# Working through side-chain changes in a minibinder for an Enterobacterales phage-related protein

The target was a phage-related protein from Enterobacterales, possibly a single domain of it: MTDNEVYVAIRRQLLKQLAEAGIAIPVVAGFQSTKQGRADNFVMFFPIEEAAHGWQGRNYNIVGRDANHREIQLVEKTLQMQGIGTYQALTANDITATARMIVNSLPFVEALRKQHIGVQRASNLRTPFFINDQGNYEMSPSFDVKITHSRMITPNTAVVNALYSGIYRI

The starting design was an 83-residue minibinder: SSESEALYAQLEKLMNEFASKNPAKSKKLQNAFRAMMKVKGNLDDPIMRDAYEIAKEVLVEHAKKYMSPEMFARLMEILRKLQ

A model of the two together, with the target as the first chain:
């Protein structure tokens, strides 16, 4: 799976469960913004860490001359998720806490598992604040969630022609 | 457009009719409908269009499960005309 495919899968499931909960806000993956910055509230997530786990696996399928050699790596990503803005009576912290409940939920985990994305238990929610350009305090609630998926490349490896040319006629 | 507004009014009437007949099963369907209404004015933004389409998928899934065949057919006709 490419990174973009992983983020699309996560975004779609999060949107689905937010809509079911009555929280009609968009989800933004990565550092992209809404067109012309029109969204007043959203859930945003982006990768903050990536690790490779275990040995890089190799898989060989011999089909014709250019066999399907695959290098396969299990990857763990840590995603930071944030609720931005407010929604009706919900604060940014309430939105973020709801997103945290969604990613820990069985429907979320099972839907992503069917797409070969592992979802681990989310971290505790953090609510740091900072002073903005106007001298006001702003809160930035967030949590982390670890996901796992496989990354694959297909180097072009010549088929073993030596095995065939080793067959002699006496 | 005024055609689109009329179709959304028909959709709202159908949602209210279903909620009256089956209040126990209407919450997620009503939530999905409100999610569509929230973003329907910004469908030129791909992020908002995606949110709209996902909310519509949720609406259709719950409607298919809990609406009568007659109400579901009315829903699908309204949604077809909104495309």
């Amino acid at each position: 799976m490419t990174d973009n495919e992983v983020y699309v899968a996560i975004r779609r499931q999060l949107l689905k469960q937010l809509a079911e909960a009555g929280i009609a806000i968009p989800v933004v993956a990565g550092f992209q913004s809404t067109k012309q910055g029109r969204a007043d509230n959203f859930v945003m997530f982006f990768p903050i860490e990536e690790a490779a786990h275990g040995w890089q696996g190799r898989n060989y399928n011999i089909v014709g001359r250019d066999a399907n050699h695959r290098e396969i790596q299990l990857v763990e990503k840590t995603l930071q998720m944030q609720g931005i803005g407010t929604y009706q009576a919900l604060t940014a912290n309430d939105i973020t806490a709801t997103a945290r409940m969604i990613v820990n939920s069985l429907p979320f985990v099972e839907a992503l598992r069917k797409q070969h994305i592992g979802v681990q238990r989310a971290s505790n929610l953090r609510t740091p604040f900072f002073i903005n350009d106007q001298g006001n305090y702003e809160m930035s609630p967030s949590f982390d969630v670890k996901i796992t998926h496989s990354r694959m490349i297909t180097p072009n490896t010549a088929v073993v022609n030596a095995l065939y040319s080793g067959i002699y006629r006496i | 457009s005024s055609e689109s507004e009329a179709l959304y009014a028909q959709l709202e009437k159908l949602m209210n009719e279903f909620a009256s007949k089956n209040p126990a099963k209407s919450k997620k369907l009503q939530n999905a409908f409100r999610a569509m209404m929230k973003v329907k004015g910004n469908l030129d933004d791909p992020i908002m269009r995606d949110a709209y389409e996902i909310a519509k998928e949720v609406l259709v899934e719950h409607a298919k499960k809990y609406m009568s065949p007659e109400m579901f057919a009315r829903l699908m006709e309204i949604l077809r005309k909104l495309q």

The site combined a target helix, bearing Arg11, Arg12, Leu15, Lys16 and Glu20, with the following loop through Ala24, Ile25 and Pro26. In the starting model, binder helix 3 paired Asp50, Glu57 and Glu61 with target Arg11, Arg12 and Lys16, respectively, while binder helix 2 lay against the end of the target helix and the start of the loop.

All structures here were computed, and the effect of each change was inferred from those predictions rather than measured. Each mutant was compared with the template, meaning the best design up to that point.

## A35I

Of the template and the A35I mutant, the template was predicted to be the better binder by far. Binder Ala35, on helix 2, had rested against target Ala19 and Ala24. The mutant could not be placed reliably on the target, so there were no new contacts to read. A plausible inference is that the gap suited a methyl group and had no room for a branched isoleucine. Ala35 stayed.

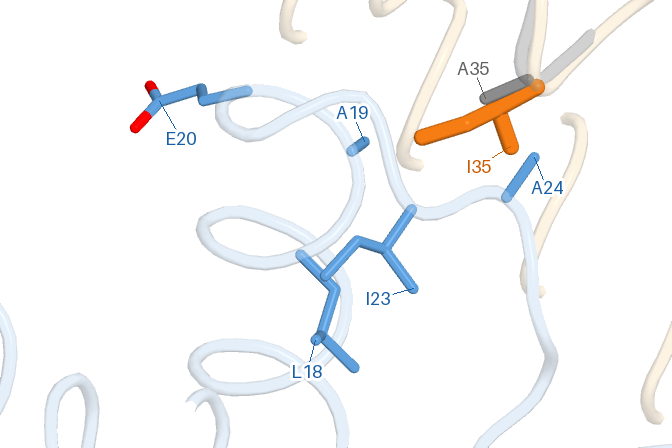
A35I laid onto the template's pose near target Ala19, Glu20 and Ala24, with the old side chain gray, the new one orange and target residues blue. Only one of the repeated predictions is pictured each time, with dashes for its possible hydrogen bonds; a bond that most other predictions lack is treated as absent in the text.

## D45N and I54E

Grafting D45N and I54E onto the template greatly loosened its predicted grip, and both were dropped. Binder Asp45, in a loop, had touched target Lys35, while Ile54 on helix 3 lay across target Arg12, Leu15 and Lys16. No dependable binding mode emerged for the mutant. Pressing a carboxylate against Leu15 may have been costly despite the basic neighbors, but the two changes were not separated.

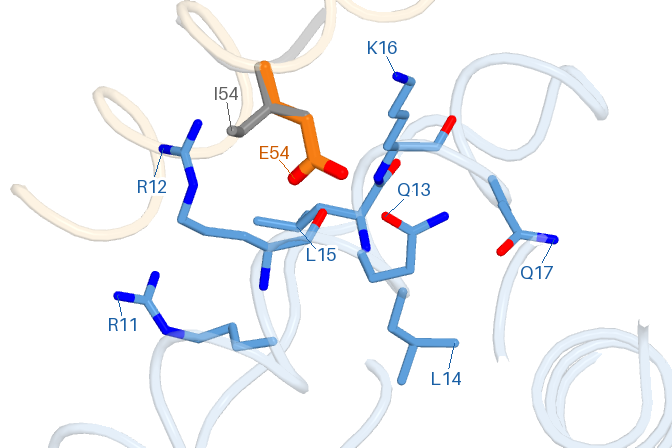
I54E laid onto the template's pose, with target Arg12, Leu15, Lys16 and their neighbors.

## A51Q

Predicted binding after A51Q improved, and this mutant became the template. Binder Ala51, on helix 3, had only grazed target Leu15, whereas glutamine reached Pro26. Elsewhere, binder Lys38 gained a hydrogen bond to the target's Ala24 backbone and Asp50 a salt bridge to target Arg12, although binder Asn31 and Ala35 lost packing. The longer side chain probably filled unused space beside the target loop.

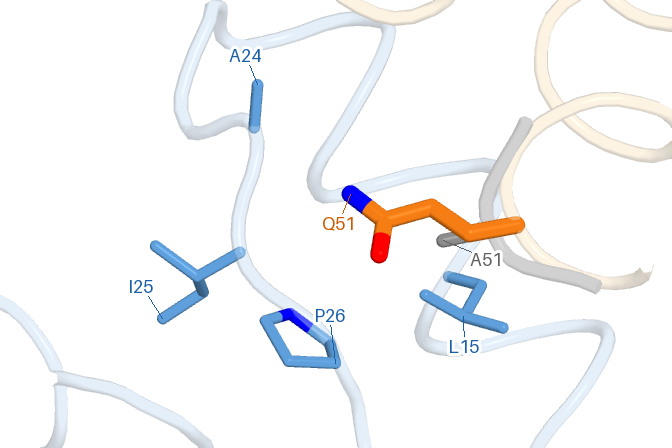
A51Q beside target Leu15, Ala24, Ile25 and Pro26.

## E61W

E61W was expected to weaken the complex severely. Binder Glu61, on helix 3, had formed a salt bridge with target Lys16 while sitting near the like-charged target Glu20. Tryptophan left the binder's placement uncertain. Any relief from repulsion was apparently outweighed by the lost ion pair, the bulk of the indole, or both, and Glu61 was retained.

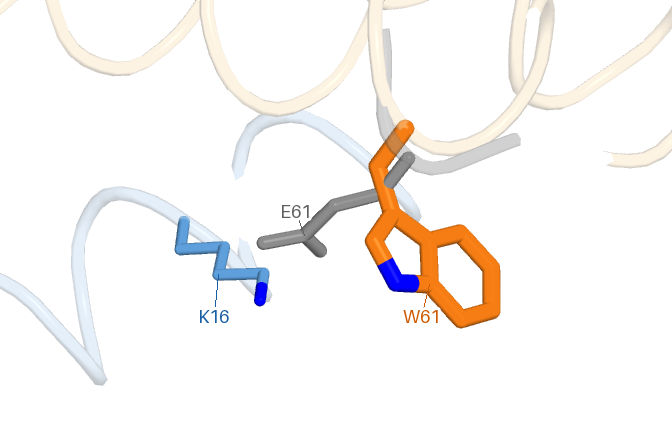
E61W next to target Lys16.

## D50E

Under D50E, predicted affinity went up, and the change was carried forward. Binder Asp50, on helix 3, had bridged to target Arg11 and Arg12. Glutamate kept the Arg11 bridge and added packing against Leu15, while binder Glu57 recovered its bridge to target Arg12. The extra methylene seems to have supplied nonpolar contact and let each acid pair with its own arginine.

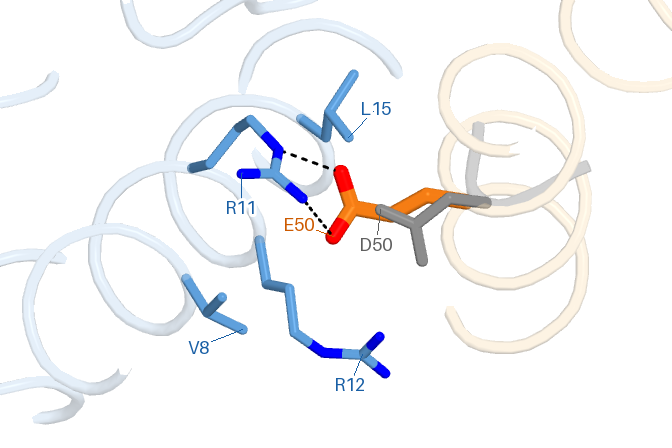
D50E among target Val8, Arg11, Arg12 and Leu15.

## E50R

Between the template and the E50R mutant, the predictions strongly favored the template. Binder Glu50 had paired with target Arg11 and leaned on Leu15, and with arginine there, no convincing complex was found. The reversal likely set a positive charge against target Arg11 and Arg12, turning attraction into repulsion.

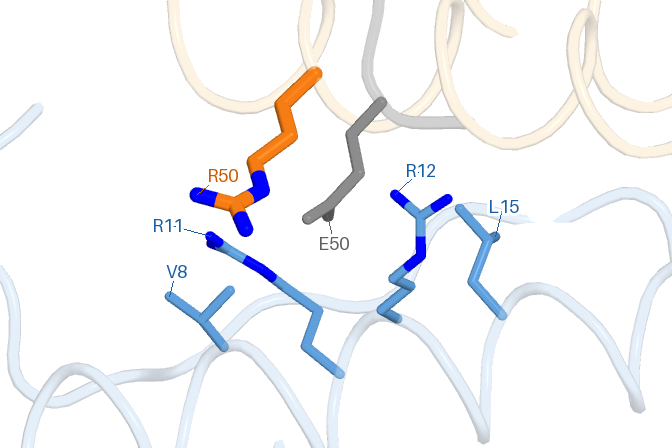
E50R with target Val8, Arg11, Arg12 and Leu15.

## E57R and H62Y

Adding E57R and H62Y, both on helix 3, sharply weakened the modelled hold on the target, so neither was kept. Binder Glu57 had made a salt bridge to target Arg12, and His62 a hydrogen bond to target Glu20. The mutant's contacts were too uncertain to interpret. Arginine facing arginine is a reasonable suspect, though the larger tyrosine could also have contributed.

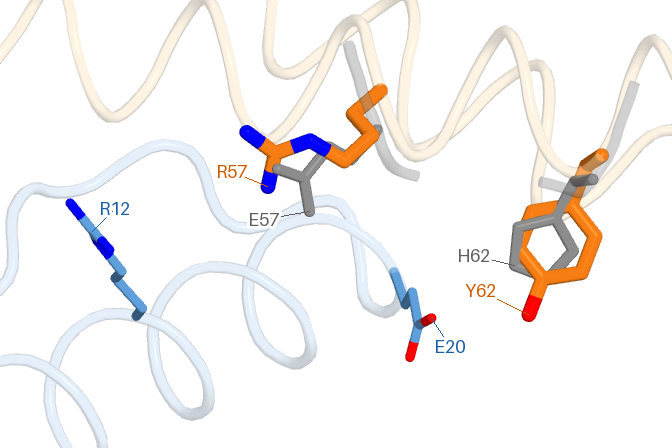
E57R and H62Y with target Arg12 and Glu20.

## K38A

Computed binding after K38A was reduced, and Lys38 stayed. This helix 2 lysine had packed against target Ala24 and hydrogen-bonded to its backbone, while alanine hardly reached it. Binder Ala35 regained contact with target Ala19, which evidently did not make up for what the lysine provided in this template.

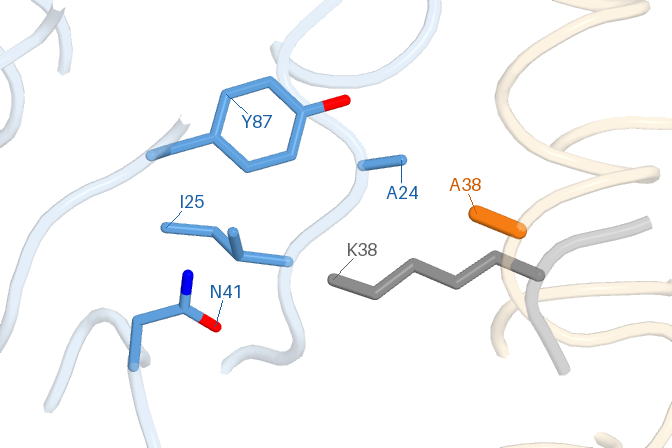
K38A near target Ala24, Ile25, Asn41 and Tyr87.

## I47R

I47R was predicted to weaken the complex and was set aside. Binder Ile47, on helix 3, had sat against target Pro26, but arginine only brushed target Arg11, Gln32, Thr34 and Gly37. Binder Glu50 gained a bridge to target Arg12 yet lost Leu15, and binder Gln51 lost its packing on Pro26. Uncovering the nonpolar proline ring probably accounted for the decline.

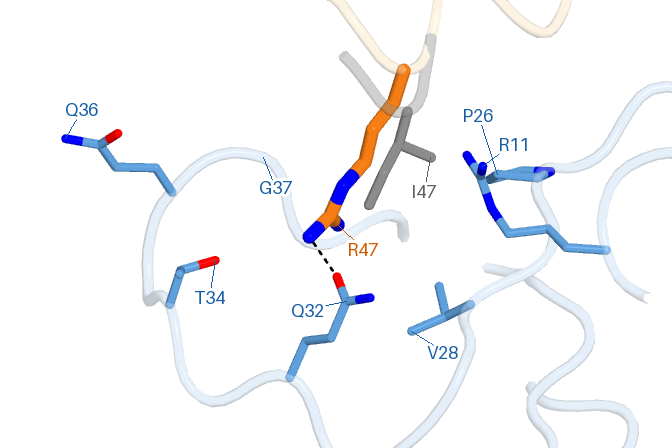
I47R with target Arg11, Pro26, Gln32, Thr34 and Gly37.

## E50W

With E50W, predicted affinity fell steeply, so Glu50 remained. The change removed the binder's charge partner for target Arg11, and the mutant had no trustworthy docked arrangement. Tryptophan might in principle have covered target Leu15, but the result suggests that a large hydrophobic ring could not substitute for the acid.

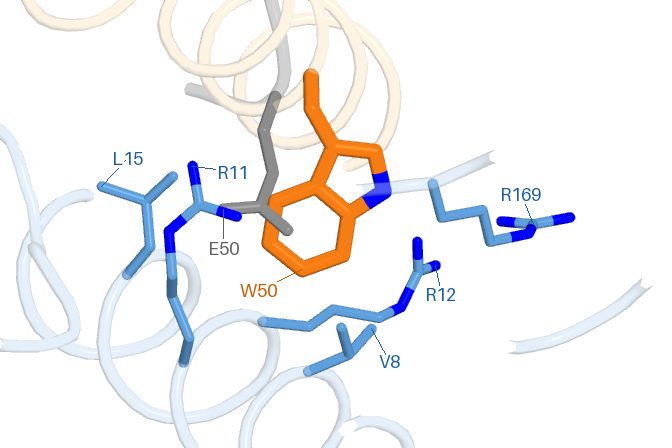
E50W among target Val8, Arg11, Arg12, Leu15 and Arg169.

## E57Q

Against the E57Q mutant, the template was much the better predicted binder and was retained. Binder Glu57 had paired with target Arg12, whereas glutamine found no consistent partner. Binder Lys38 also lost its hydrogen bond to target Ala24, while Asn31 picked up target Ala21. Since glutamine is nearly the same size as glutamate, this points to the charge itself as what mattered.

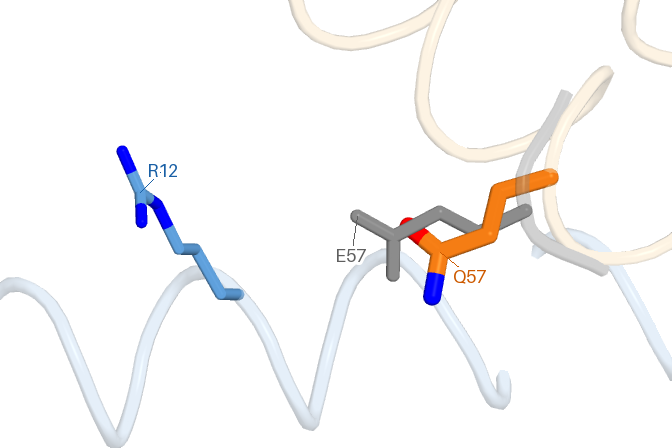
E57Q opposite target Arg12.

## Q51I and H62N

Putting Q51I and H62N into the template tightened its predicted grip, and both were carried forward. Binder Gln51 had contacted target Leu15, Ile25 and Pro26 and hydrogen-bonded to the Ala24 backbone. Isoleucine instead packed along Ala24, Ile25 and Pro26. Binder Asn62 made no lasting contact where histidine had bonded to target Glu20. Binder Lys38 lost its bond to target Ala24, and Asn31 gained packing on target Ala21.

The gain came despite these lost hydrogen bonds. A better nonpolar fit against the loop is a plausible reason, but neither change was tested alone.

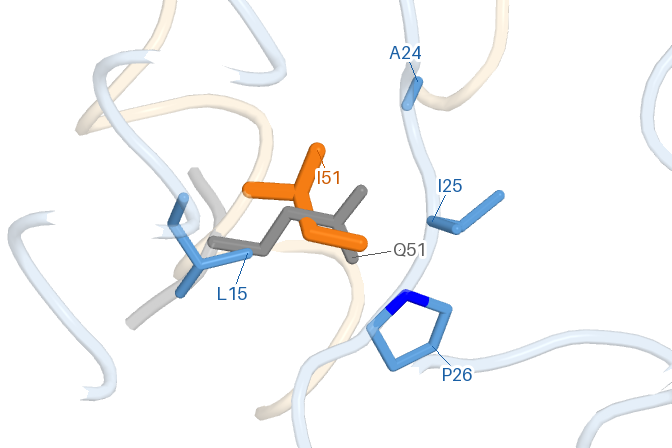
Q51I against target Leu15, Ala24, Ile25 and Pro26.

## V58A

Predicted binding after V58A was about the same, so the template kept valine. Binder Val58, on helix 3, had touched target Lys16 and Glu20, and alanine retained only Glu20. Meanwhile, binder Ala32 gained a backbone hydrogen bond with target Ala19, binder Ala35 packed on that same residue, and Asn62 bonded to target Glu20. These additions may have offset the lost packing.

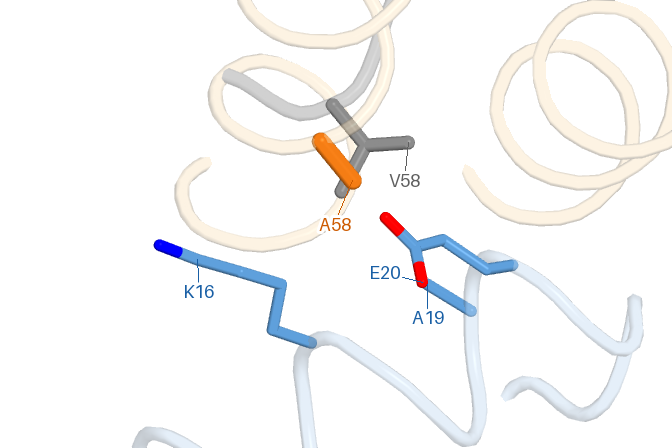
V58A beside target Lys16, Ala19 and Glu20.

## E50R with Ile51 and Asn62 in place

On the updated template, E50R was again expected to weaken the complex greatly, and it was discarded. Binder Glu50 had still engaged target Arg11 and Leu15, and the mutant again lacked a reliable placement. The changes at binder positions 51 and 62 apparently could not compensate for a positive charge facing the target's arginines.

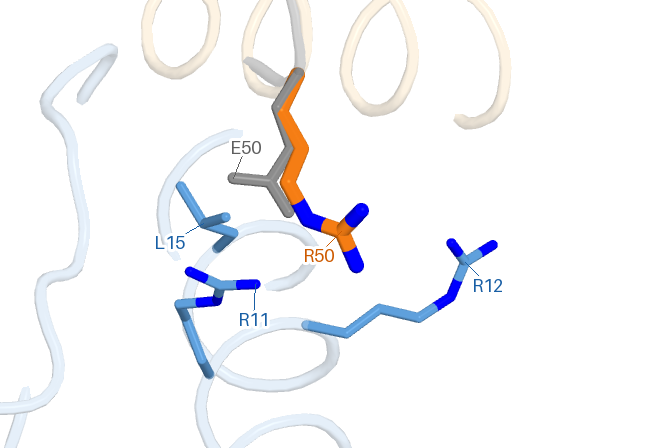
E50R with target Arg11, Arg12 and Leu15.

## I54T

Under I54T, modelled affinity held roughly steady, and Ile54 stayed. The binder's isoleucine had contacted target Arg12, Leu15 and Lys16, and threonine kept the latter two. Threonine is also beta-branched and carries a methyl group, which probably preserved enough of the fit. Its tolerance here says little about a fully charged residue, such as the glutamate tried alongside D45N.

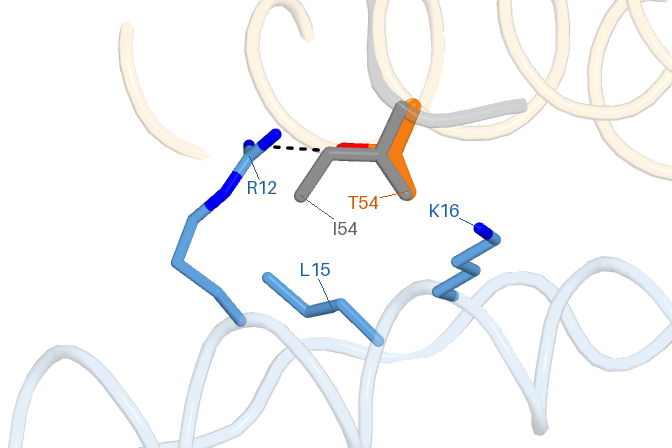
I54T against target Arg12, Leu15 and Lys16.

## K38A with Ile51 and Asn62 in place

Of the template and this K38A mutant, neither was clearly the better predicted binder, so the lysine was left in. Binder Lys38 had packed against target Ala24 and Tyr87, both of which alanine merely skimmed. The same change had hurt earlier, when the lysine also hydrogen-bonded to the Ala24 backbone. With that bond already gone, there was presumably less to lose.

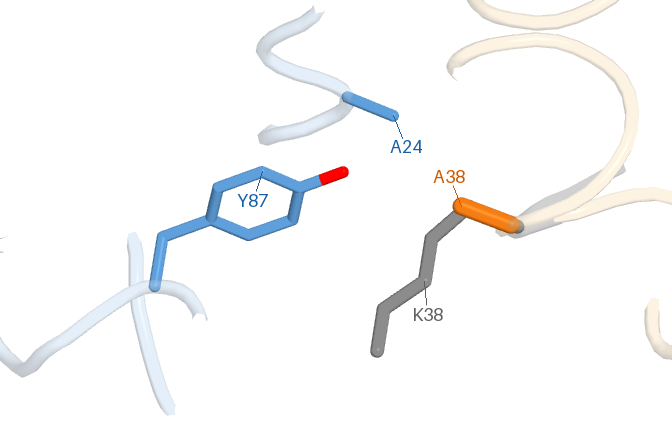
K38A near target Ala24 and Tyr87.

## The final design and what this target wants

The best design carried D50E, A51I (by way of glutamine) and H62N. It had a confidently modelled interface and was predicted to bind far better than the start.

Its sequence was: SSESEALYAQLEKLMNEFASKNPAKSKKLQNAFRAMMKVKGNLDDPIMREIYEIAKEVLVENAKKYMSPEMFARLMEILRKLQ

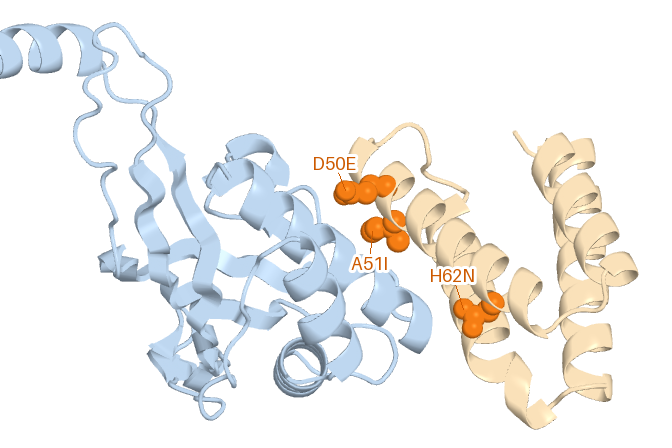
The whole final complex, with the target pale blue, the binder pale orange and side chains that differ from the start as orange spheres.

The predictions favored a row of acids along binder helix 3, with Glu50, Glu57 and Glu61 facing target Arg11, Arg12 and Lys16. Glutamate did better than aspartate at position 50, and even a neutral amide was a poor replacement at 57. Beside that row, they favored nonpolar cover for the target's Ala24 to Pro26 loop, supplied by binder Ile47 and Ile51, although Ile51 was only assessed together with Asn62. On helix 2, position 35 did much better as alanine than as isoleucine.

Binder positions 54 and 58 tolerated threonine and alanine, respectively, and Lys38 seemed to matter only when it made its backbone hydrogen bond. The changes to avoid, by these predictions, were positive charge opposite the target's basic helix, tryptophan in place of a salt-bridging acid, arginine at 47 and branched bulk at 35.